Mutating a nanobody against a thioesterase domain-containing protein

The target was a thioesterase domain-containing protein from Pleosporales.

Target sequence: MSGSLHGGAVALLFDICTSTAINAVNREGFWDTGHVSRNLNCTYMRPAPEGAKVFVESWVVHLGKRMGLTAGVMKLDSLDGKVCYSCEHGKASVGSSSL

Starting nanobody, numbered sequentially along the chain: QVQLVESGGGLVQAGGSLRLSCAVSGRISDLHADGWFRQAPGKEREFVATILDSYNVYLYADSVKGRFTISRDTAKNMVFLQMNSLKIEDTALYYCAVADIEDPYGPYNPDDWQYWGQGTQVTVSS

Predicted starting complex, target first:
Amino acid sequence: MSGSLHGGAVALLFDICTSTAINAVNREGFWDTGHVSRNLNCTYMRPAPEGAKVFVESWVVHLGKRMGLTAGVMKLDSLDGKVCYSCEHGKASVGSSSL
Amino acid sequence: QVQLVESGGGLVQAGGSLRLSCAVSGRISDLHADGWFRQAPGKEREFVATILDSYNVYLYADSVKGRFTISRDTAKNMVFLQMNSLKIEDTALYYCAVADIEDPYGPYNPDDWQYWGQGTQVTVSS
Repeated sequence: MSGSLHGGAVALLFDICTSTAINAVNREGFWDTGHVSRNLNCTYMRPAPEGAKVFVESWVVHLGKRMGLTAGVMKLDSLDGKVCYSCEHGKASVGSSSL
Repeated sequence: QVQLVESGGGLVQAGGSLRLSCAVSGRISDLHADGWFRQAPGKEREFVATILDSYNVYLYADSVKGRFTISRDTAKNMVFLQMNSLKIEDTALYYCAVADIEDPYGPYNPDDWQYWGQGTQVTVSS
């Protein structure tokens, strides 16, 4: 069974994928004790056709001491395909003594 | 019941290519994800790539993006991993996996995958 990618699923996939991008670049004492979303802004530029392959890319734009920005895109048919959805995801690092 | 058999591993020079294949037998209709993981000596099993069937979504680990391509042939019940521009750090035992991942939000954790192959060794030399 396959279905089209709904707006709620887009947002949740972006949340997971952009958050995972932080975990790929963290280290001891730097973004390694958890992080929380401050905002997640998705832009739905064009609908993905039913059954289309959707390729998700995410990356860290910037990580400061406590605040960070990640981004992602979903592309149609290949990693070089047209962007159908994008997001910007603001993150905050969670310290051991707060939160 | 579900059995996965990987093939195509071997020794290759850095910069070279390999294509891994996974024959899936006994697949039941409620399995919704196909994936590849790898385990280097002394490290934990890590995510490489997946196709989430329910949404036809393709995910790659950052370390392989642009170099590796996951694909499948549903008529033959096969999953593939095309590996280009191989690096020494790609040396690992590569596992094919399938899962009932009803939640599209958790494909990165090996513990969420139900069926695994025995693995095929990929060794990249300088």

Every structure and binding outcome described here was computed rather than measured.

The first mutant combined Tyr55→Trp, Tyr58→Arg and Tyr105→Ile, and was predicted to bind far more weakly than the starting design. In the nanobody's CDR2 loop, Tyr55 had rested on target Leu5 and Ala9, while Tyr58 lay against target Lys53 and Phe55 and formed backbone hydrogen bonds with Val54 and Val56. Tyr105, in CDR3, had covered target Leu12 and Ile16. The mutant had no reliable modelled pose, so the starting design remained the incumbent, the best so far.

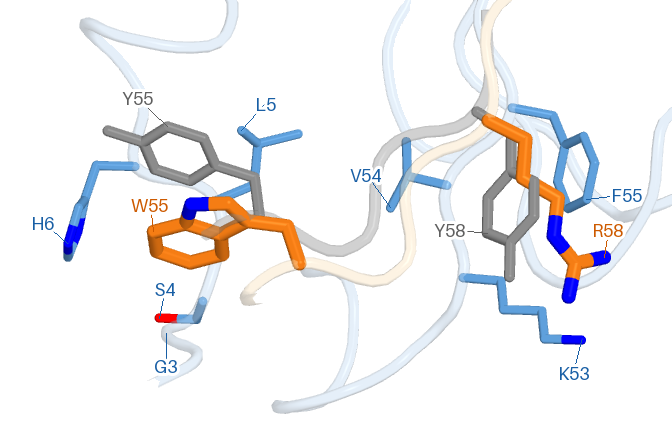
Tyr55→Trp and Tyr58→Arg overlaid on the earlier pose near target Leu5, Lys53 and Phe55, with old side chains gray, new ones orange and target residues blue. Throughout, dashed lines are the polar contacts of just the one model drawn; the text counts only contacts that most of the models share.

Ile28→Leu, in CDR1, left predicted affinity essentially unchanged. Neither of these similar hydrophobic residues made steady contact with the target, and Ile28 was retained.

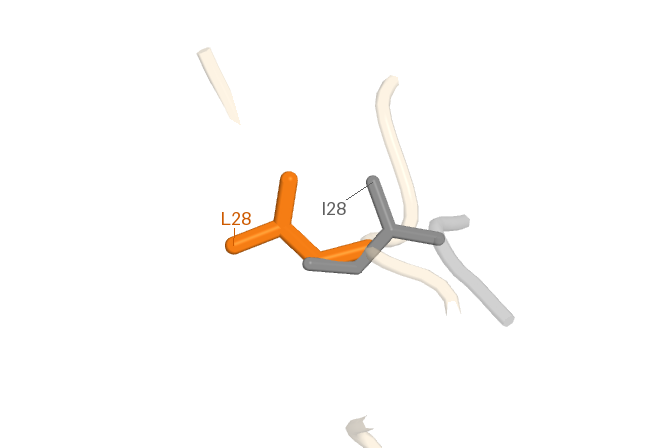
Ile28→Leu, with no target residue close enough to be drawn.

For Asp53→Ile, Tyr55→Ile and Tyr105→Trp together, the predicted effect was strongly negative. Asp53 of CDR2 had only grazed target Ser2, so reshaping the two tyrosines, which lay on hydrophobic surface, seemed the likelier cause. No dependable pose emerged to test this, and the mutant was discarded.

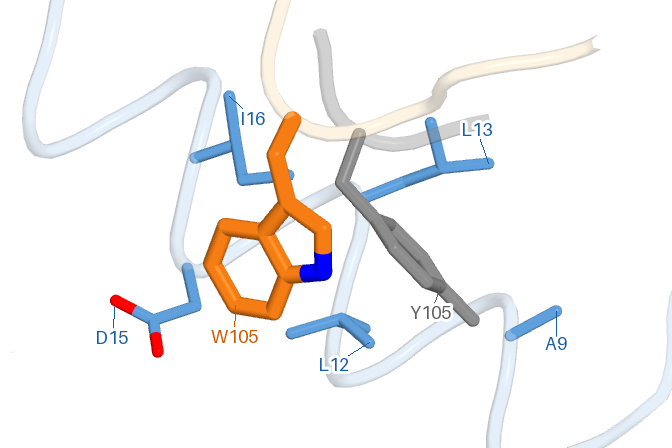
Tyr105→Trp overlaid on the earlier pose near target Leu12, Leu13 and Ile16.

Pairing Tyr58→Asn with Tyr105→Arg was predicted to weaken binding greatly, and the incumbent stood. The mutant could not be placed confidently on the target. Asparagine offered little surface to target Phe55, and arginine would have brought a charge near target Leu12 and Ile16; either could have been costly.

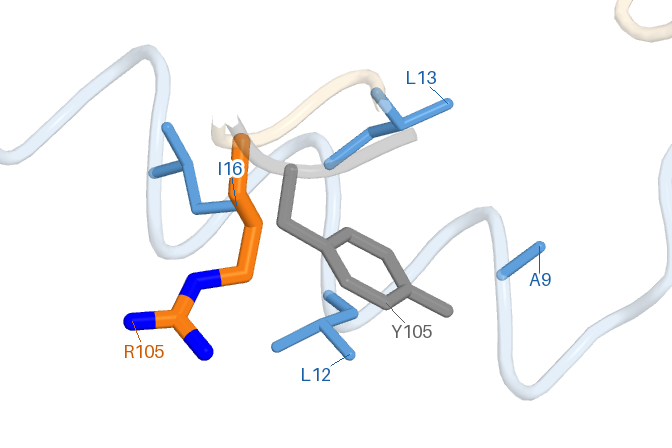
Tyr105→Arg overlaid on the earlier pose near target Ala9, Leu12 and Ile16.

With Tyr58→Thr and Tyr108→Phe, predicted affinity was much lower. Threonine removed the ring that had lain along target Lys53 and Phe55. Phenylalanine removed a hydroxyl from the CDR3 residue facing Ile16, Cys17 and Thr20 on a target helix. This rejected mutant had no trustworthy pose and could not by itself separate the two effects.

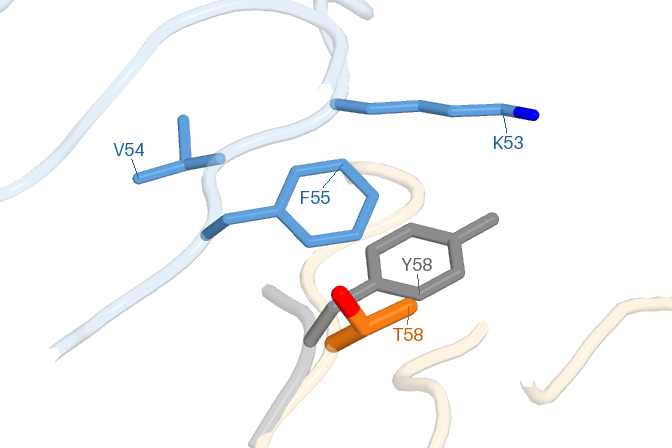
Tyr58→Thr overlaid on the earlier pose beside target Lys53, Val54 and Phe55.

A mutant carrying Tyr55→Gly and Tyr105→Val was predicted to bind much more weakly and was set aside. Its pose was uncertain. Glycine left no side chain to cover target Leu5 and Ala9, and valine had less reach toward target Leu12 and Ile16, suggesting a loss of buried hydrophobic surface.

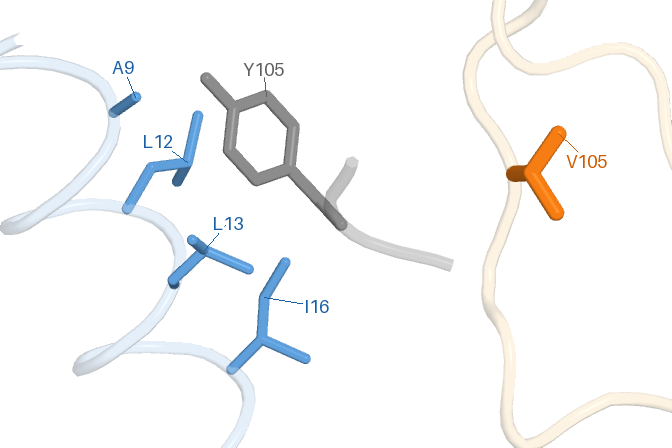
Tyr105→Val overlaid on the earlier pose near target Leu12, Leu13 and Ile16.

Tyr108→Phe alone was predicted to strengthen binding, and this mutant became the incumbent. The ring met target Ile16, Cys17 and Thr20 both before and after. Burying a hydroxyl is costly unless a hydrogen bond repays the loss of water, so this largely nonpolar patch probably suited the plain ring better. The result also pointed to Tyr58→Thr as the harmful member of the earlier pair.

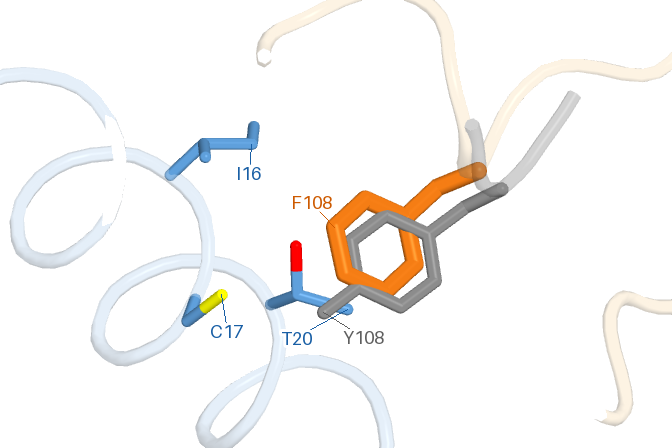
Tyr108→Phe beside target Ile16, Cys17 and Thr20.

The predicted effect of Asn56→His with Pro104→Thr was sharply negative, and neither was kept. Asn56, in CDR2, had hydrogen-bonded to the backbone of target Gly51 and Ala52, touched Ala52 and Lys53, and paired its own backbone with target Val54. Pro104, in CDR3, had lain on target Leu12 and Leu13. No reliable pose remained, perhaps because histidine could not match the amide's geometry, or because threonine loosened CDR3.

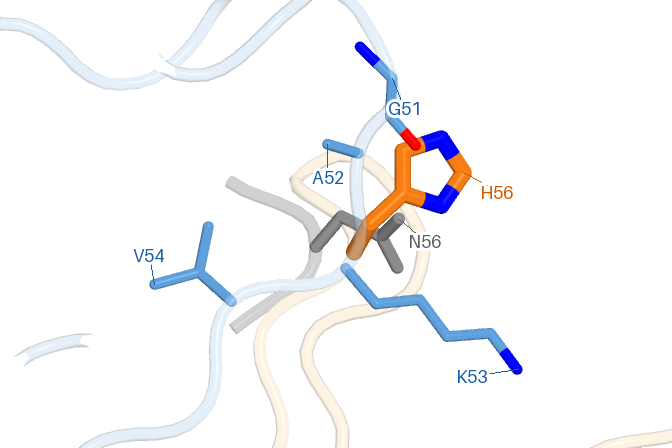
Asn56→His overlaid on the earlier pose near target Gly51, Ala52 and Lys53.

Val57→Asn and Tyr58→Val, adjacent in CDR2, gave far lower predicted affinity and were dropped. Val57 had nestled among target Leu5, Leu13 and Val54, a hydrophobic setting ill suited to an amide. Valine at 58 favored a strand conformation but lacked the ring that had met target Phe55. Without a credible pose, the loss could not be divided between them.

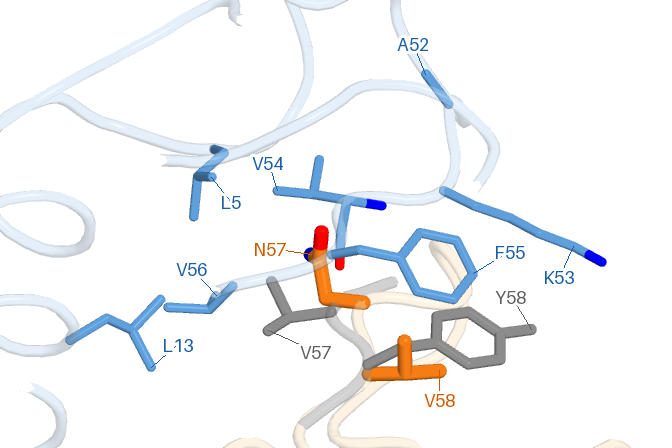
Val57→Asn and Tyr58→Val overlaid on the earlier pose near target Leu5, Leu13, Val54 and Phe55.

Tyr55→Arg on its own was predicted to weaken binding severely. It put a flexible, charged side chain where a flat ring had covered target Leu5 and Ala9, and no convincing pose was found. Tyrosine's shape and largely nonpolar surface therefore appeared to matter, and it stayed.

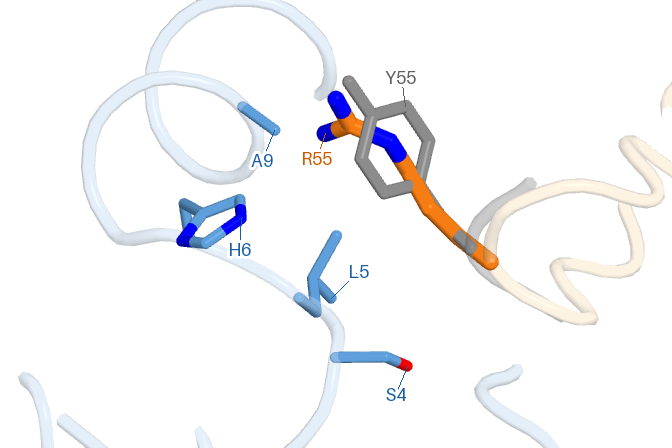
Tyr55→Arg overlaid on the earlier pose near target Leu5, His6 and Ala9.

The triple mutant Tyr55→Glu, Tyr58→Leu and Phe108→Trp was predicted to bind far more weakly than the incumbent, which was retained. It lacked a dependable pose. A carboxylate beside target Leu5, a missing ring beside target Phe55 and a bulkier ring against the target helix were all plausible liabilities.

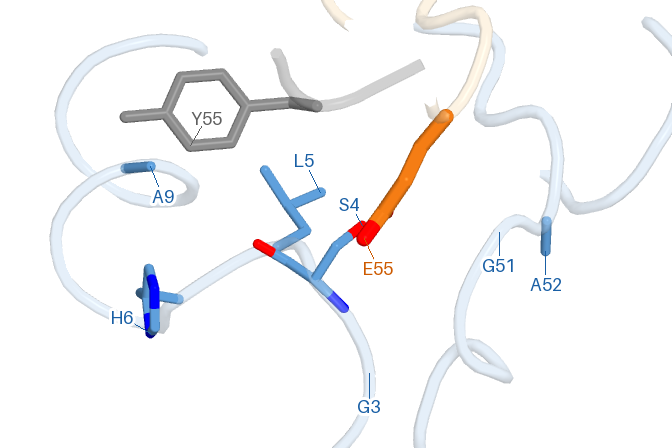
Tyr55→Glu overlaid on the earlier pose near target Ser4, Leu5 and Ala9.

For Asn56→Met, the predicted effect was large and negative. The mutant could not be positioned with confidence, and Asn56 was kept. Methionine has no amide to bond with the backbone of target Gly51 and Ala52. Together with the histidine mutant, this suggested that the site needed a short polar side chain with a particular geometry.

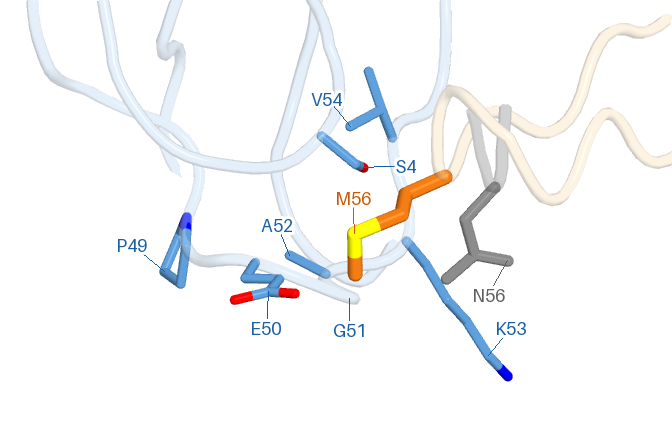
Asn56→Met overlaid on the earlier pose near target Gly51, Ala52 and Lys53.

Predicted affinity was much lower with Pro104→Ile and Phe108→Leu, so neither was adopted. Both residues remained hydrophobic, yet no reliable pose survived. Proline's backbone constraint beside target Leu12 and Leu13, or phenylalanine's broad face against target Ile16, Cys17 and Thr20, may have mattered more than hydrophobicity alone.

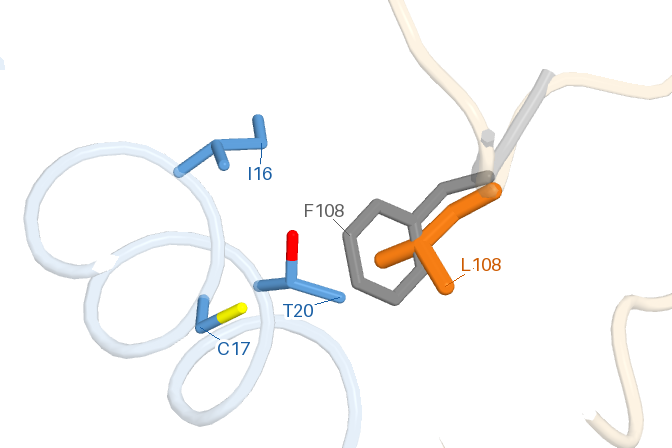
Phe108→Leu overlaid on the earlier pose beside target Ile16, Cys17 and Thr20.

Asp53→Trp in CDR2 with Glu102→Pro in CDR3 was predicted to bind more tightly, and both passed into the new incumbent. Neither position touched the target steadily before or after, so contacts did not explain the gain. Removing negative charges or stiffening CDR3 might have helped, but neither mutation was tested alone.

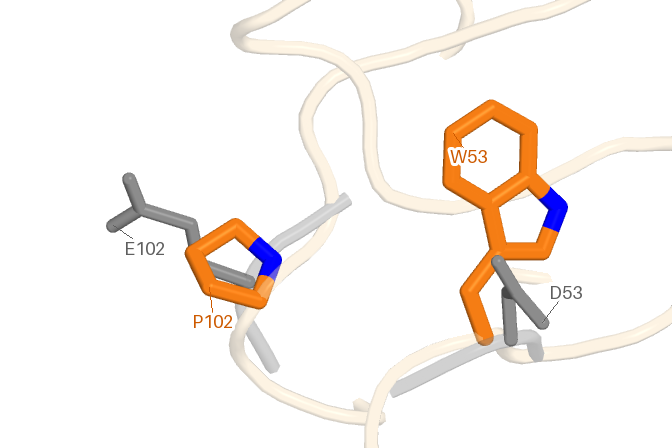
Asp53→Trp and Glu102→Pro, with no target residue close enough to be drawn.

Leu31→Ile and Asp34→Ile in CDR1, with Ala99→Ile in CDR3, had a positive predicted effect, and all three were carried forward. None of these positions contacted the target steadily in either design, but the nanobody's Leu52 gained a contact with target Leu13. The isoleucines may have changed packing within the nanobody and so repositioned CDR2, although the credit belonged only to the group.

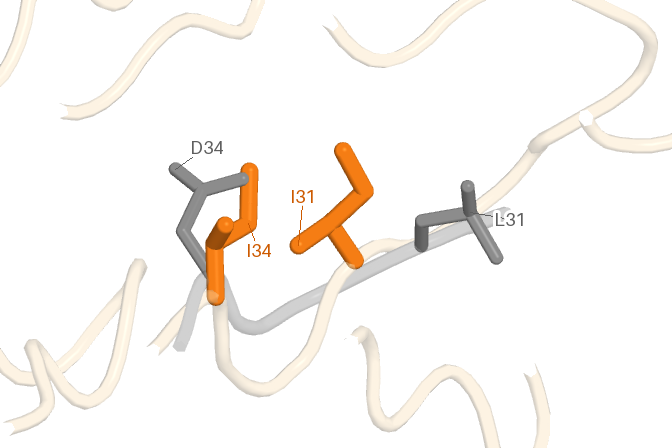
Leu31→Ile and Asp34→Ile, with no target residue close enough to be drawn.

Combining Ser54→Lys, Phe108→Tyr and Gln114→Asp was predicted to weaken binding greatly, and the incumbent held. Ser54 of CDR2 had brushed target Ser2 and Gly3, whereas lysine formed a backbone hydrogen bond with Gly3. Tyr108 still met target Ile16, Cys17 and Thr20, and position 114 in CDR3 made no steady contact either way. Restoring the hydroxyl probably contributed, given the earlier comparison at 108, but the contacts did not account for so large a loss.

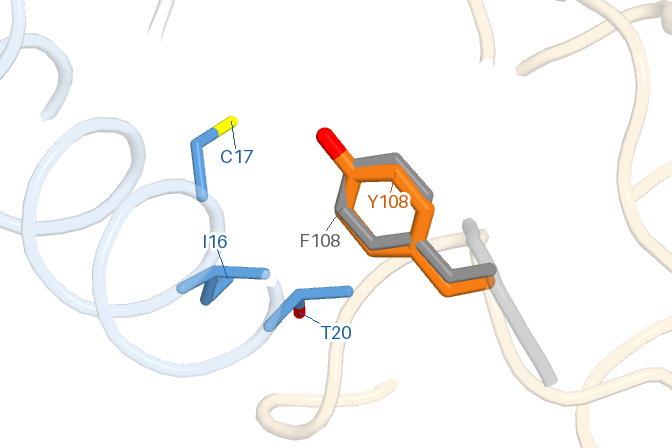
Phe108→Tyr beside target Ile16, Cys17 and Thr20.

The single mutant Phe108→Val was predicted to bind far more weakly and was rejected. Valine kept the contact with target Thr20 but lost Ile16 and Cys17. The nanobody's Pro104 and Pro107 picked up contacts with target Leu12 and Ile16, respectively, which apparently could not replace a ring spanning the patch.

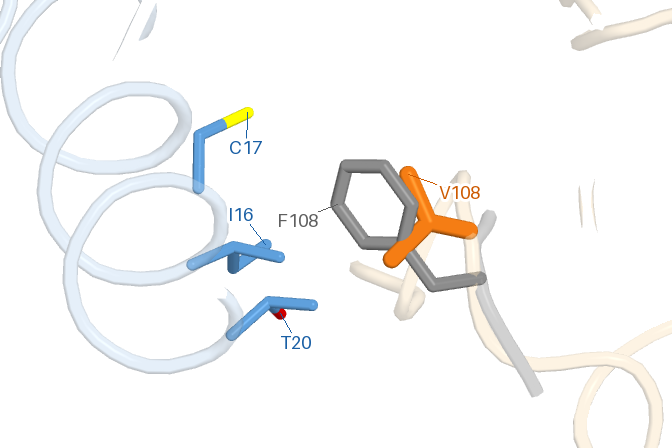
Phe108→Val beside target Ile16, Cys17 and Thr20.

Tyr58→Arg with Leu59→Pro gave much lower predicted affinity, and the incumbent was unchanged. Leu59 of CDR2 had rested on target Val56, next to the backbone pairing made by Tyr58. Proline lacks a backbone NH and tends to disrupt strands, while arginine would have brought a like charge near target Lys53. Either might explain why no reliable pose was found.

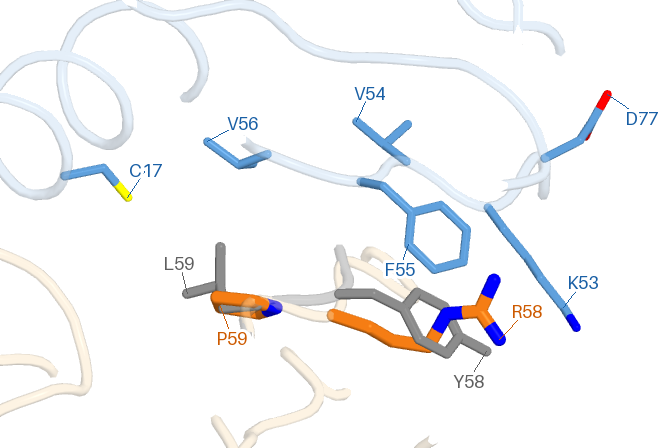
Tyr58→Arg and Leu59→Pro overlaid on the earlier pose near target Lys53, Phe55 and Val56.

The best design overall carried Leu31→Ile, Asp34→Ile, Asp53→Trp, Ala99→Ile, Glu102→Pro and Tyr108→Phe. It was predicted to bind far more tightly than the starting nanobody, with a confidently modelled interface.

Final sequence: QVQLVESGGGLVQAGGSLRLSCAVSGRISDIHAIGWFRQAPGKEREFVATILWSYNVYLYADSVKGRFTISRDTAKNMVFLQMNSLKIEDTALYYCAVIDIPDPYGPFNPDDWQYWGQGTQVTVSS

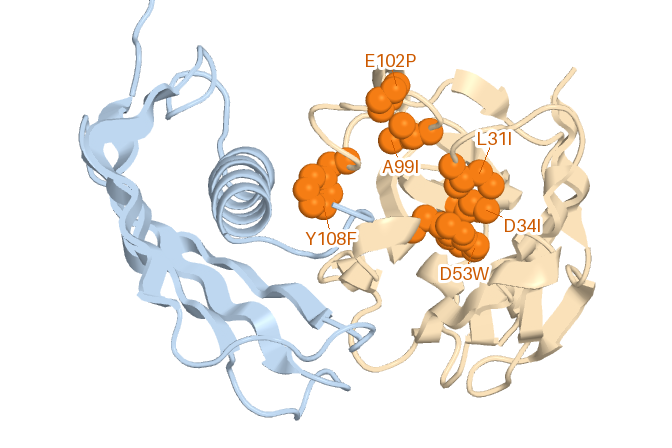
The final complex, with the target pale blue, the nanobody pale orange and side chains that differ from the start shown as orange spheres.

Taken together, the predictions favored a binder whose CDR2 paired with the target's strand, through backbone hydrogen bonds from Asn56 and Tyr58 to target Val54 and Val56. They favored a short amide at 56 for the backbone of target Gly51 and Ala52, and tyrosine at 55 over target Gly3, Ser4, Leu5 and Ala9. Tyrosine was also preferred at 58, against target Lys53 and Phe55, although it was only ever replaced alongside other mutations. Hydrophobic side chains completed this surface in the final model: Leu52 on target Leu13, Val57 among target Leu5, Leu13 and Val54, and Leu59 on target Val56. From the framework, Tyr60 met target Phe55, and Lys65 formed a salt bridge with target Glu57 and touched Leu79.

On the target helix, the predictions favored phenylalanine at binder position 108, large enough to span Ile16, Cys17 and Thr20 and free of a hydroxyl. They argued against shrinking that ring, putting a charge at 55 or losing the amide at 56. Less certainly, since the evidence came from combined mutations, they disfavored a polar residue at 57, proline at 59 and replacement of Pro104 or Tyr105, though these last two were not among the final model's steady contacts. The other predicted gains came from positions with no steady target contact, so the favored approach was to preserve the contact residues while varying the loops that supported them.